The target is an archaeal riboflavin kinase: MMVRIRGKVFSGKGEGKHYLKKSEYREFFSELLGGSVYPGTLNLRLAQKWGELKNWSSYKPKSYGKIFYKLGKLHQRDLSIPIVLVRPVLTDYEEKIIEVVARQHLKKELNLHDGDVVTIE

The starting binder is a nanobody, numbered sequentially along its chain: EVQLVESGGGLVQPGGSLRLSCAASGVTGRIYVAGWFRQAPGKGREFVATHRTKDGTSRTNYADSVKGRFTISRDNAGNSVYLQMNSLRAEDTAVYYCLFTAVDYRDPYNVYWYWGQGTQVTVSS

The predicted pose of the binder on its target:
């Protein structure tokens, strides 16, 4: 049974852009998504704490901090885009915030603005 | 219908070896990455190893905790992935899952993830 959750888009501090410049993270996500990832993240505020979602996986690169992640799809209108939900252990974001990695530039491809709501499964 | 068949798990003493296999059938996309993940009781699923092939080039990636002890490989067709596990330790005890990432033939931005059902590896005296 797939769990669908809603997330509200907001503009963050560009932290995903920072860690996605590191080849260990970027290559790992690119392997999961079948090709080179866009070097940025979409930030989402959830209705619940990230840790209340089940079935997180973890990845610890040699040179950098551990991250938790989930494979999923982002739905907007008729589109369904493969994504990785990311929660770095060393983040200072509050517990309802997650970051989304995709091969597409999600804000541009989906014409998203702060406050918009998307569905994740 | 896509089917993933994992095998090779079992009970082994510390310092021993096991070889895991995962064979995929019915996959309609191009298999880009094959890998192994593991989950110990009460813990999340963690990355172990991946093997990627693109444009004739292959690359492997290992979790630091298994590097030098585990070796991932694939058959020539790319439909099977293997994990040779040497020098096993108690902390390697987990259910091991294979994952195949397939890229859609018509839309290279669309991917499918196929997880195996898991095979138990227990390292105990």
């Amino acid at each position: 049974m797939m769990v669908r959750i809603r997330g509200k888009v907001f503009s963050g501090k560009g932290e995903g852009k920072h860690y996605l410049k590191k080849s260990e993270y970027r290559e790992f996500f690119s392997e999961l998504l079948g090709g080179s990832v866009y070097p940025g993240t979409l930030n989402l505020r959830l209705a619940q704490k990230w840790g209340e979602l089940k079935n997180w996986s973890s990845y610890k690169p040699k040179s950098y901090g551990k991250i938790f992640y989930k494979l999923g799809k982002l739905h907007q209108r008729d589109l369904s885009i493969p994504i990785v939900l990311v929660r770095p252990v060393l983040t200072d974001y509050e517990e309802k915030i997650i970051e989304v990695v995709a091969r597409q530039h999600l804000k541009k491809e989906l014409n998203l603005h702060d406050g918009d709501v998307v569905t994740i499964e | 219908e896509v089917q993933l068949v994992e095998s090779g798990g079992g009970l082994v003493q510390p310092g021993g070896s096991l070889r895991l296999s995962c064979a995929a059938s019915g996959v309609t996309g191009r298999i880009y990455v094959a890998g192994w993940f593991r989950q110990a009781p009460g813990k999340g699923r963690e990355f172990v190893a991946t093997h990627r092939t693109k444009d004739g080039t292959s690359r492997t990636n290992y979790a630091d905790s298994v590097k030098g002890r585990f070796t991932i490989s694939r058959d020539n067709a790319g439909n099977s992935v293997y994990l040779q596990m040497n020098s096993l330790r108690a902390e390697d005890t987990a259910v091991y899952y294979c994952l195949f990432t397939a890229v859609d033939y018509r839309d290279p931005y669309n991917v499918y993830w196929y997880w195996g059902q898991g095979t138990q590896v227990t390292v105990s005296s």

All structures and binding changes here were computed, not measured, and reflect how a model judged each variant's interface.

The first variant combined the binder edits Tyr32→His in CDR1 and Tyr109→Glu in CDR3. Tyr32 had rested against the target's Glu31 and Gly34, and Tyr109 against its Arg103 and Gln104. Predicted binding was far weaker than for the starting design, which remained the template. No reliable pose emerged, and the pairing left open which edit was responsible.

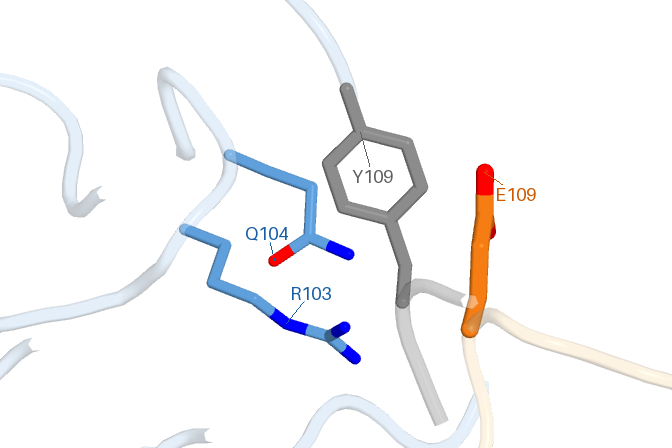
Tyr109→Glu beside Arg103 and Gln104, with the old side chain in gray, the new one in orange and target residues in blue. Each close-up shows one of several predicted models, with close polar atoms joined by dashes; the text follows the consensus of the predictions, so the two can differ.

Arg59→Thr, in CDR2, replaced a side chain that formed a salt bridge with Glu27 on a target helix. This variant was a poorer predicted binder. Thr59 made no lasting contact with the target, probably because a short, neutral residue can neither reach the carboxylate nor complement its charge.

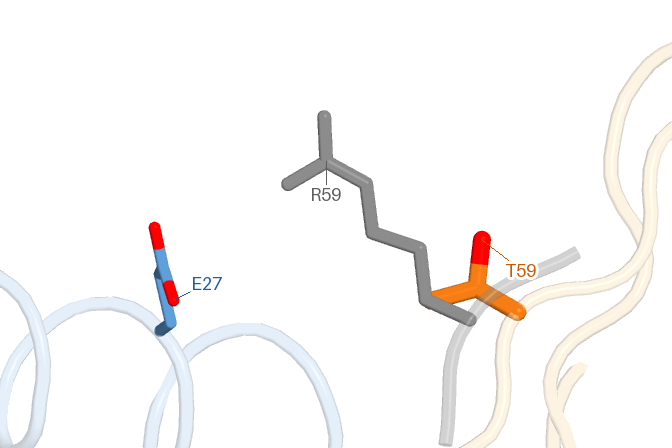
Arg59→Thr with the target's Glu27.

Another CDR2 edit, Arg52→His, altered a residue that only grazed the target's Glu31. Predicted affinity fell sharply, and the binder could not be placed with confidence. So faint a contact does not explain the loss, though arginine may have offered favorable charge near the acidic helix or supported its own loop.

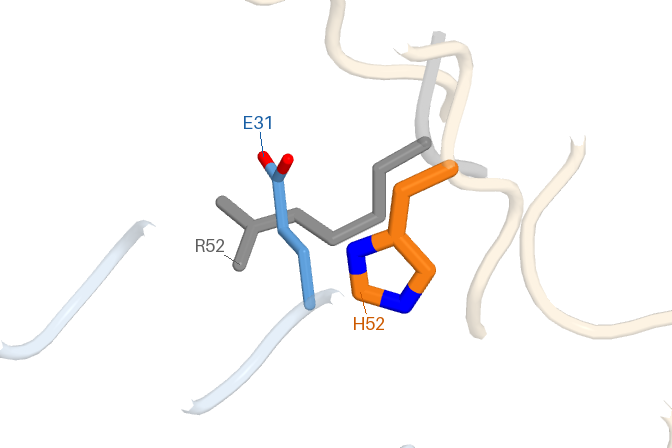
Arg52→His with the target's Glu31.

Tyr109→Glu was then tried alone, removing the ring that lay against the target's Arg103 and Gln104. The variant was predicted to bind much more weakly and had no dependable pose. This edit was therefore enough to account for the first variant's loss. Although glutamate might seem a natural partner for arginine, the site apparently valued a packing surface more than an opposite charge.

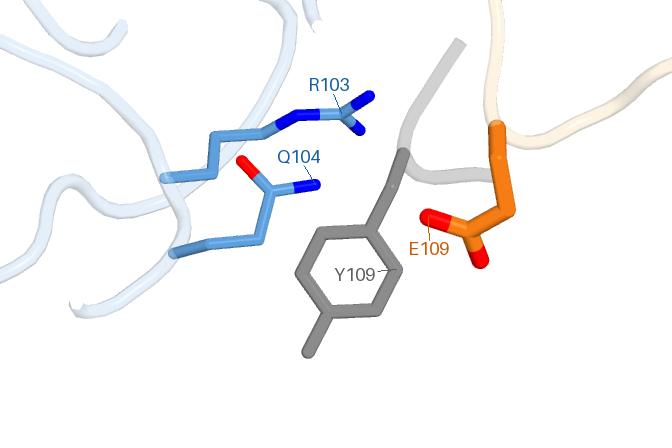
Tyr109→Glu, as a single edit, with the target's Arg103 and Gln104.

Asn110→Gln lengthened a CDR3 side chain that had only brushed the target's Lys73 and Pro82. Predicted affinity increased, and this variant became the template. Gln110 formed a hydrogen bond to the backbone of Ser80 on a target strand, which the extra methylene presumably brought within reach. The salt bridge from the binder's Arg59 to Glu27 disappeared, so that pairing was not indispensable.

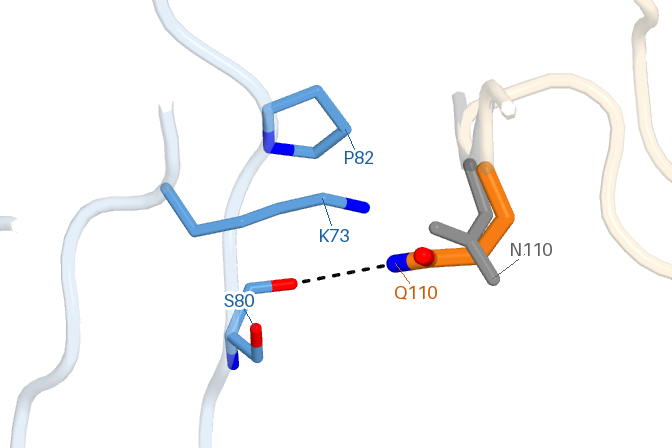
Asn110→Gln among the target's Lys73, Ser80 and Pro82.

Val111→Gly removed a CDR3 side chain nestled against the target's Leu33 and Pro82, at a position whose backbone also hydrogen-bonded to Lys73. Predicted binding was far weaker than the template's, with no well-defined pose. Glycine probably left a nonpolar patch uncovered and loosened the backbone that made the bond.

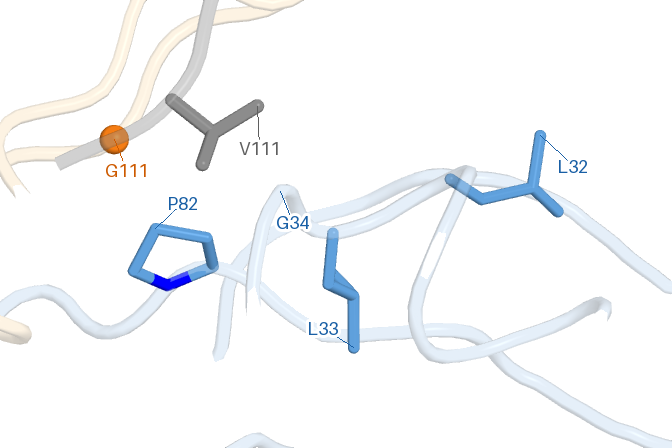
Val111→Gly with the target's Leu32, Leu33, Gly34 and Pro82.

The next variant paired Val33→Ala in CDR1 with the reversion Gln110→Asn. Val33 had leaned on the target's Glu31, while Gln110 bonded to the Ser80 backbone. Predicted affinity was essentially unchanged, and the template was kept. Ala33 scarcely reached Glu31, and Asn110 hydrogen-bonded to Lys73 instead of Ser80. The new bond may have offset what was lost, but the effects of the two edits could not be separated.

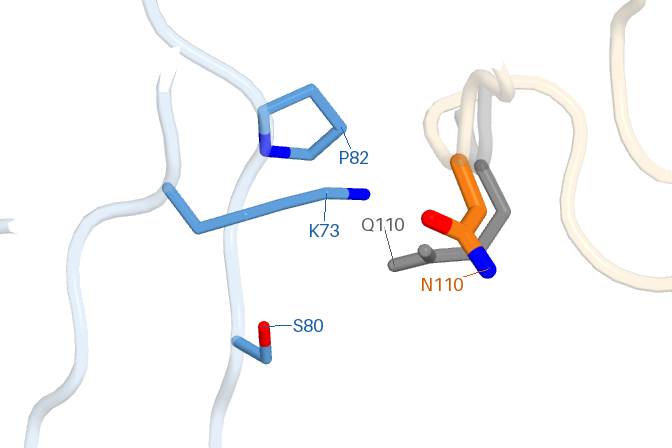
Gln110→Asn with the target's Lys73, Ser80 and Pro82.

Thr50→Ile, in CDR2, took away a hydroxyl group that hydrogen-bonded to the target's Glu31. The variant was predicted to bind more weakly. Ile50 packed against the target's Phe28, but this nonpolar contact apparently did not repay the cost of depriving a carboxylate of its partner.

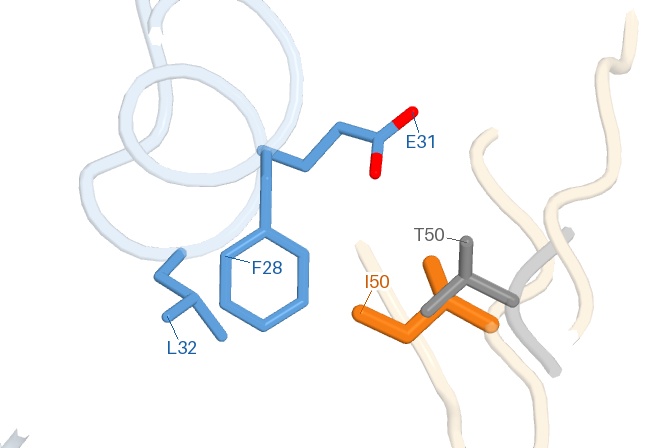
Thr50→Ile with the target's Phe28, Glu31 and Leu32.

Tyr109→Gly deleted the ring that, in the current template, lay against the target's Arg103. Predicted affinity was lower. Gly109 made a backbone hydrogen bond to Arg103, and the binder's Trp113 gained contact with Lys73. Flexibility may have let the loop adapt in a way that glutamate had not, without fully replacing the ring's packing.

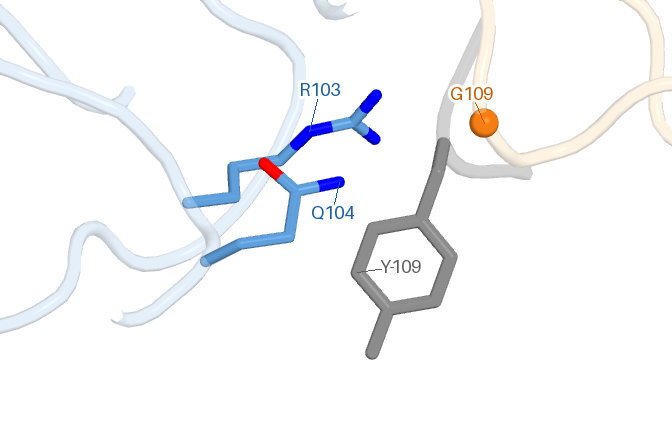
Tyr109→Gly with the target's Arg103 and Gln104.

Tyr32→Leu put a branched aliphatic group in place of the ring that covered the target's Glu31 and Gly34. The result was a much poorer predicted binder whose placement was uncertain. Hydrophobicity alone was evidently insufficient, perhaps because tyrosine's broad, flat face suited the shallow surface where the helix gives way to a glycine loop.

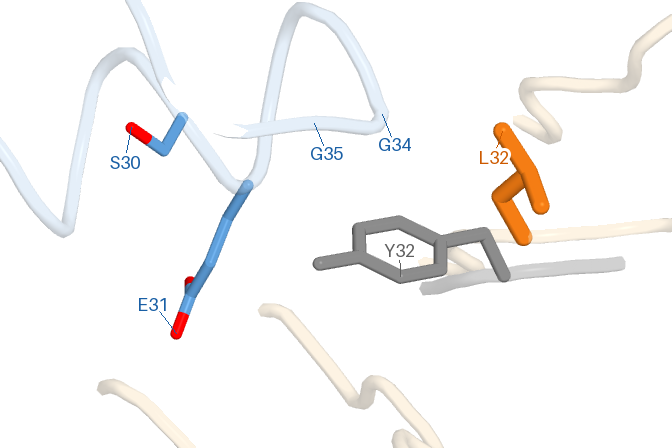
Tyr32→Leu with the target's Ser30, Glu31, Gly34 and Gly35.

Leu99→Ala shortened a residue at the base of CDR3 that made only marginal contact with the target's Leu32. Predicted affinity decreased steeply, and no credible pose was found. The direct contact seemed too small to explain this, suggesting that leucine helped to hold the binder's own surface in shape.

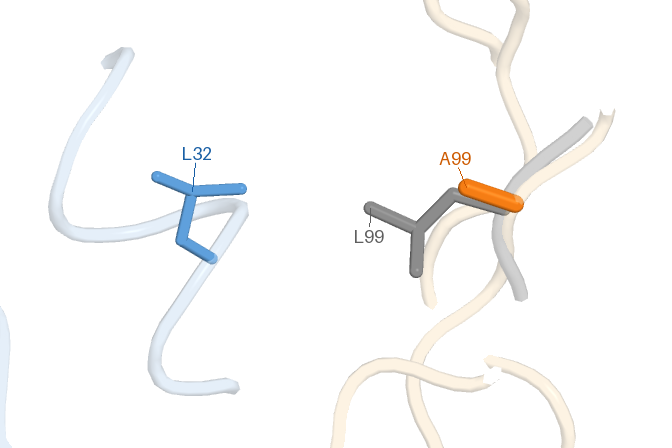
Leu99→Ala, overlaid on the template's pose, with the target's Leu32.

Val111→Thr exchanged a methyl group for a hydroxyl at the position that packed against the target's Leu33 and Pro82 and bonded through its backbone to Lys73. Predicted binding stayed about level, so valine was retained. Thr111 preserved both packing contacts and hydrogen-bonded to the Leu33 backbone in place of Lys73, while the binder's Arg59 regained its salt bridge with Glu27. Threonine's nearly identical shape probably explains the tolerance.

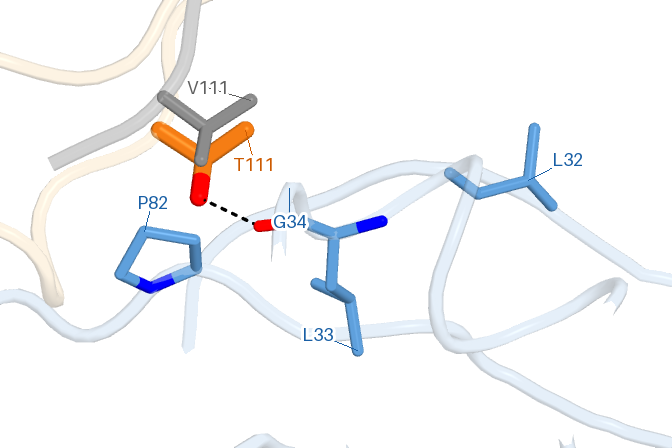
Val111→Thr with the target's Leu32, Leu33, Gly34 and Pro82.

Leu99→Val and Tyr109→Ile were introduced together, one at the glancing contact with the target's Leu32 and the other at the ring against Arg103. The variant was predicted to bind far more weakly, and its pose was unresolved. Both positions had already proved sensitive, so either edit, or both, could have been the cause.

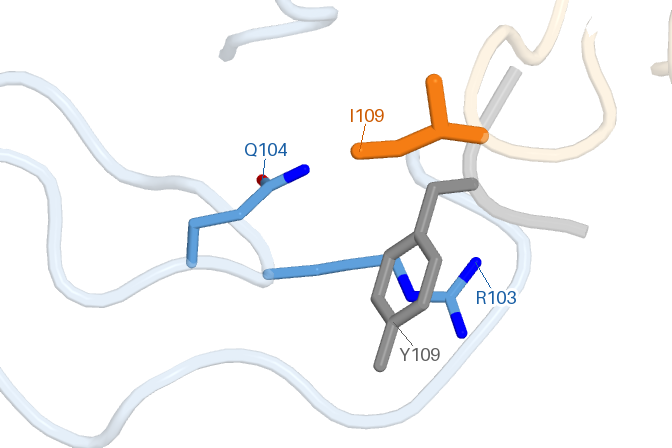
Tyr109→Ile, overlaid on the template's pose, with the target's Arg103 and Gln104.

Leu99→Ile kept the size of the side chain bordering the target's Leu32 but moved its branch point. Predicted affinity was much lower. Ile99 lightly touched the target's Leu71 instead, and the binder's framework residue Phe37 came against Tyr69. Together with the alanine result, this suggested that leucine's particular shape mattered more than bulk alone.

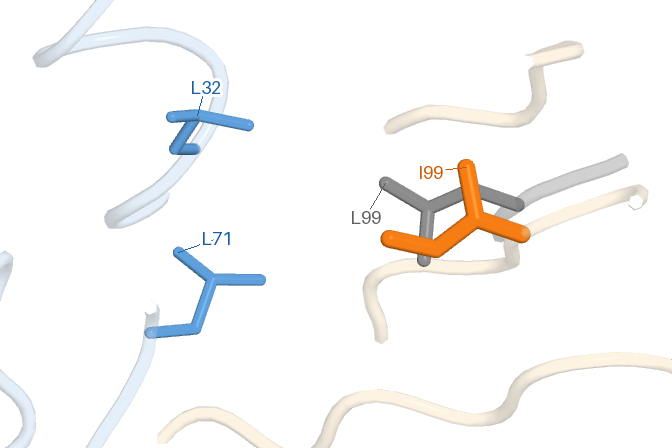
Leu99→Ile with the target's Leu32 and Leu71.

Val111→Phe placed a large ring where valine had fitted against the target's Leu33 and Pro82 and made its backbone bond to Lys73. Predicted binding weakened greatly, leaving no trustworthy pose. With glycine also unfavorable and threonine tolerated, the likely explanation was a snug site sized for a small, branched side chain.

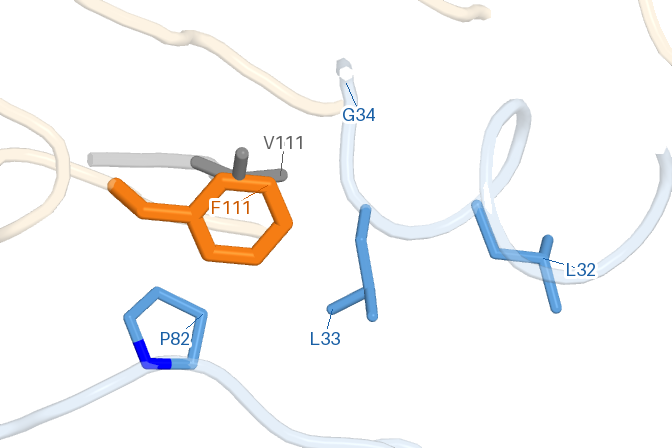
Val111→Phe with the target's Leu32, Leu33, Gly34 and Pro82.

Thr101→Val, in CDR3, swapped a hydroxyl for a methyl group on a residue that skimmed the target's Glu31, Leu32 and Gly34. The variant was predicted to bind more tightly and became the new template. Val101 made the same light contacts, so these did not reveal the reason. A nonpolar group may simply have been easier to bury beside Leu32 than a hydroxyl with no partner on the target.

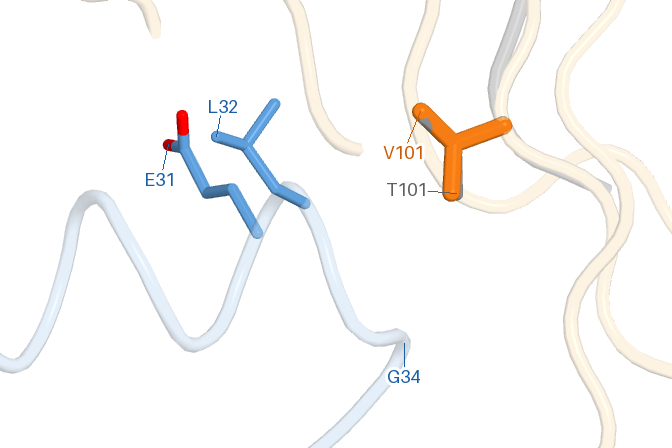
Thr101→Val with the target's Glu31, Leu32 and Gly34.

Ala102→Val and Tyr109→His were combined in CDR3, where Ala102 had no persistent target contact and Tyr109 rested on the target's Arg103. Predicted affinity was higher, and both edits were carried forward. Val102 still stood clear of the target, whereas His109 lay against both Arg103 and Gln104. In the binder, Val101 now packed against the target's Leu32 and Trp113 against Lys73, while Arg45 lost its contacts with Trp56 and Ser57. Histidine preserved a flat ring and valine may have stiffened the loop, but neither could be credited alone.

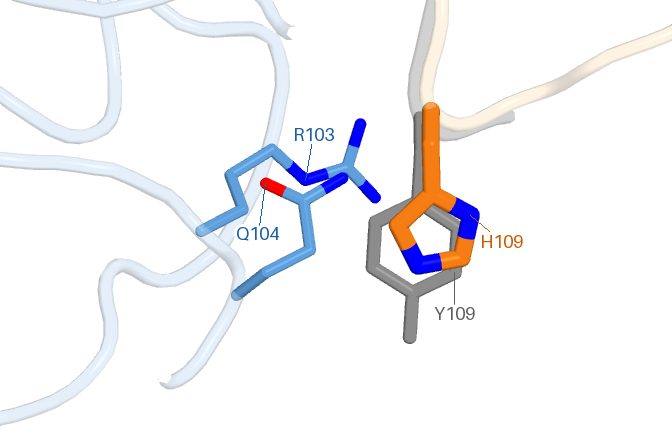
Tyr109→His with the target's Arg103 and Gln104.

That variant was the best overall. It carried Thr101→Val, Ala102→Val, Tyr109→His and Asn110→Gln, had a confidently modelled interface, and was predicted to bind far more tightly than the starting design.

Its sequence was: EVQLVESGGGLVQPGGSLRLSCAASGVTGRIYVAGWFRQAPGKGREFVATHRTKDGTSRTNYADSVKGRFTISRDNAGNSVYLQMNSLRAEDTAVYYCLFVVVDYRDPHQVYWYWGQGTQVTVSS

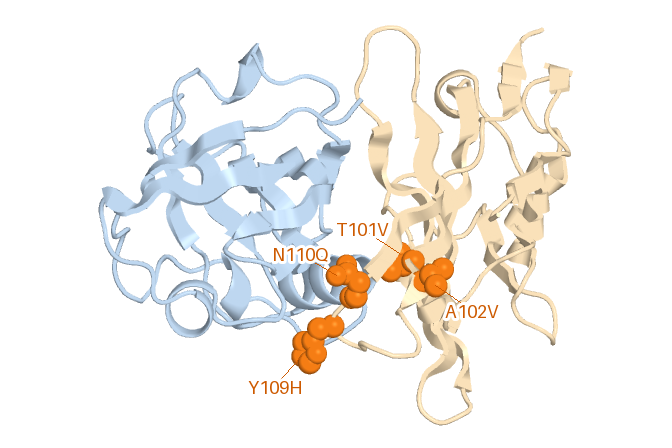
The whole final complex, with the target in pale blue, the binder in pale orange and side chains that differ from the start as orange spheres.

For this target, the predictions favor a closely fitted CDR3 spanning the end of the helix and the neighboring strands. Binder position 111 needs a small, branched residue, valine or threonine, against the target's Leu33 and Pro82. Glutamine suits position 110, where it reached both Lys73 and the Ser80 backbone in the best design, and valine suits position 101 beside Leu32. Position 109 prefers a flat ring against Arg103 and Gln104, either tyrosine or, as tested alongside Val102, histidine. Along the acidic helix, the predictions favor the binder's Tyr32 over the target's Glu31 and Gly34, a hydroxyl at position 50 for Glu31, and arginines at positions 52 and 59, even though the salt bridge from Arg59 came and went.

The binder's Trp113 against the target's Leu71, Gly72, Lys73 and Pro82, the backbone bond from Pro108 to Arg103, and the backbone pairing of framework residues Arg45 and Phe47 with Ser58 also carried the modelled interface, though none of these residues was varied. The predictions disfavor glycine or a bulky ring at 111, glutamate or glycine at 109, leucine at 32, and trading the hydrogen bond at 50 for nonpolar packing. They also warn against treating lightly contacting residues as free to change, since every variant that replaced the binder's Arg52 or Leu99 was a far poorer predicted binder.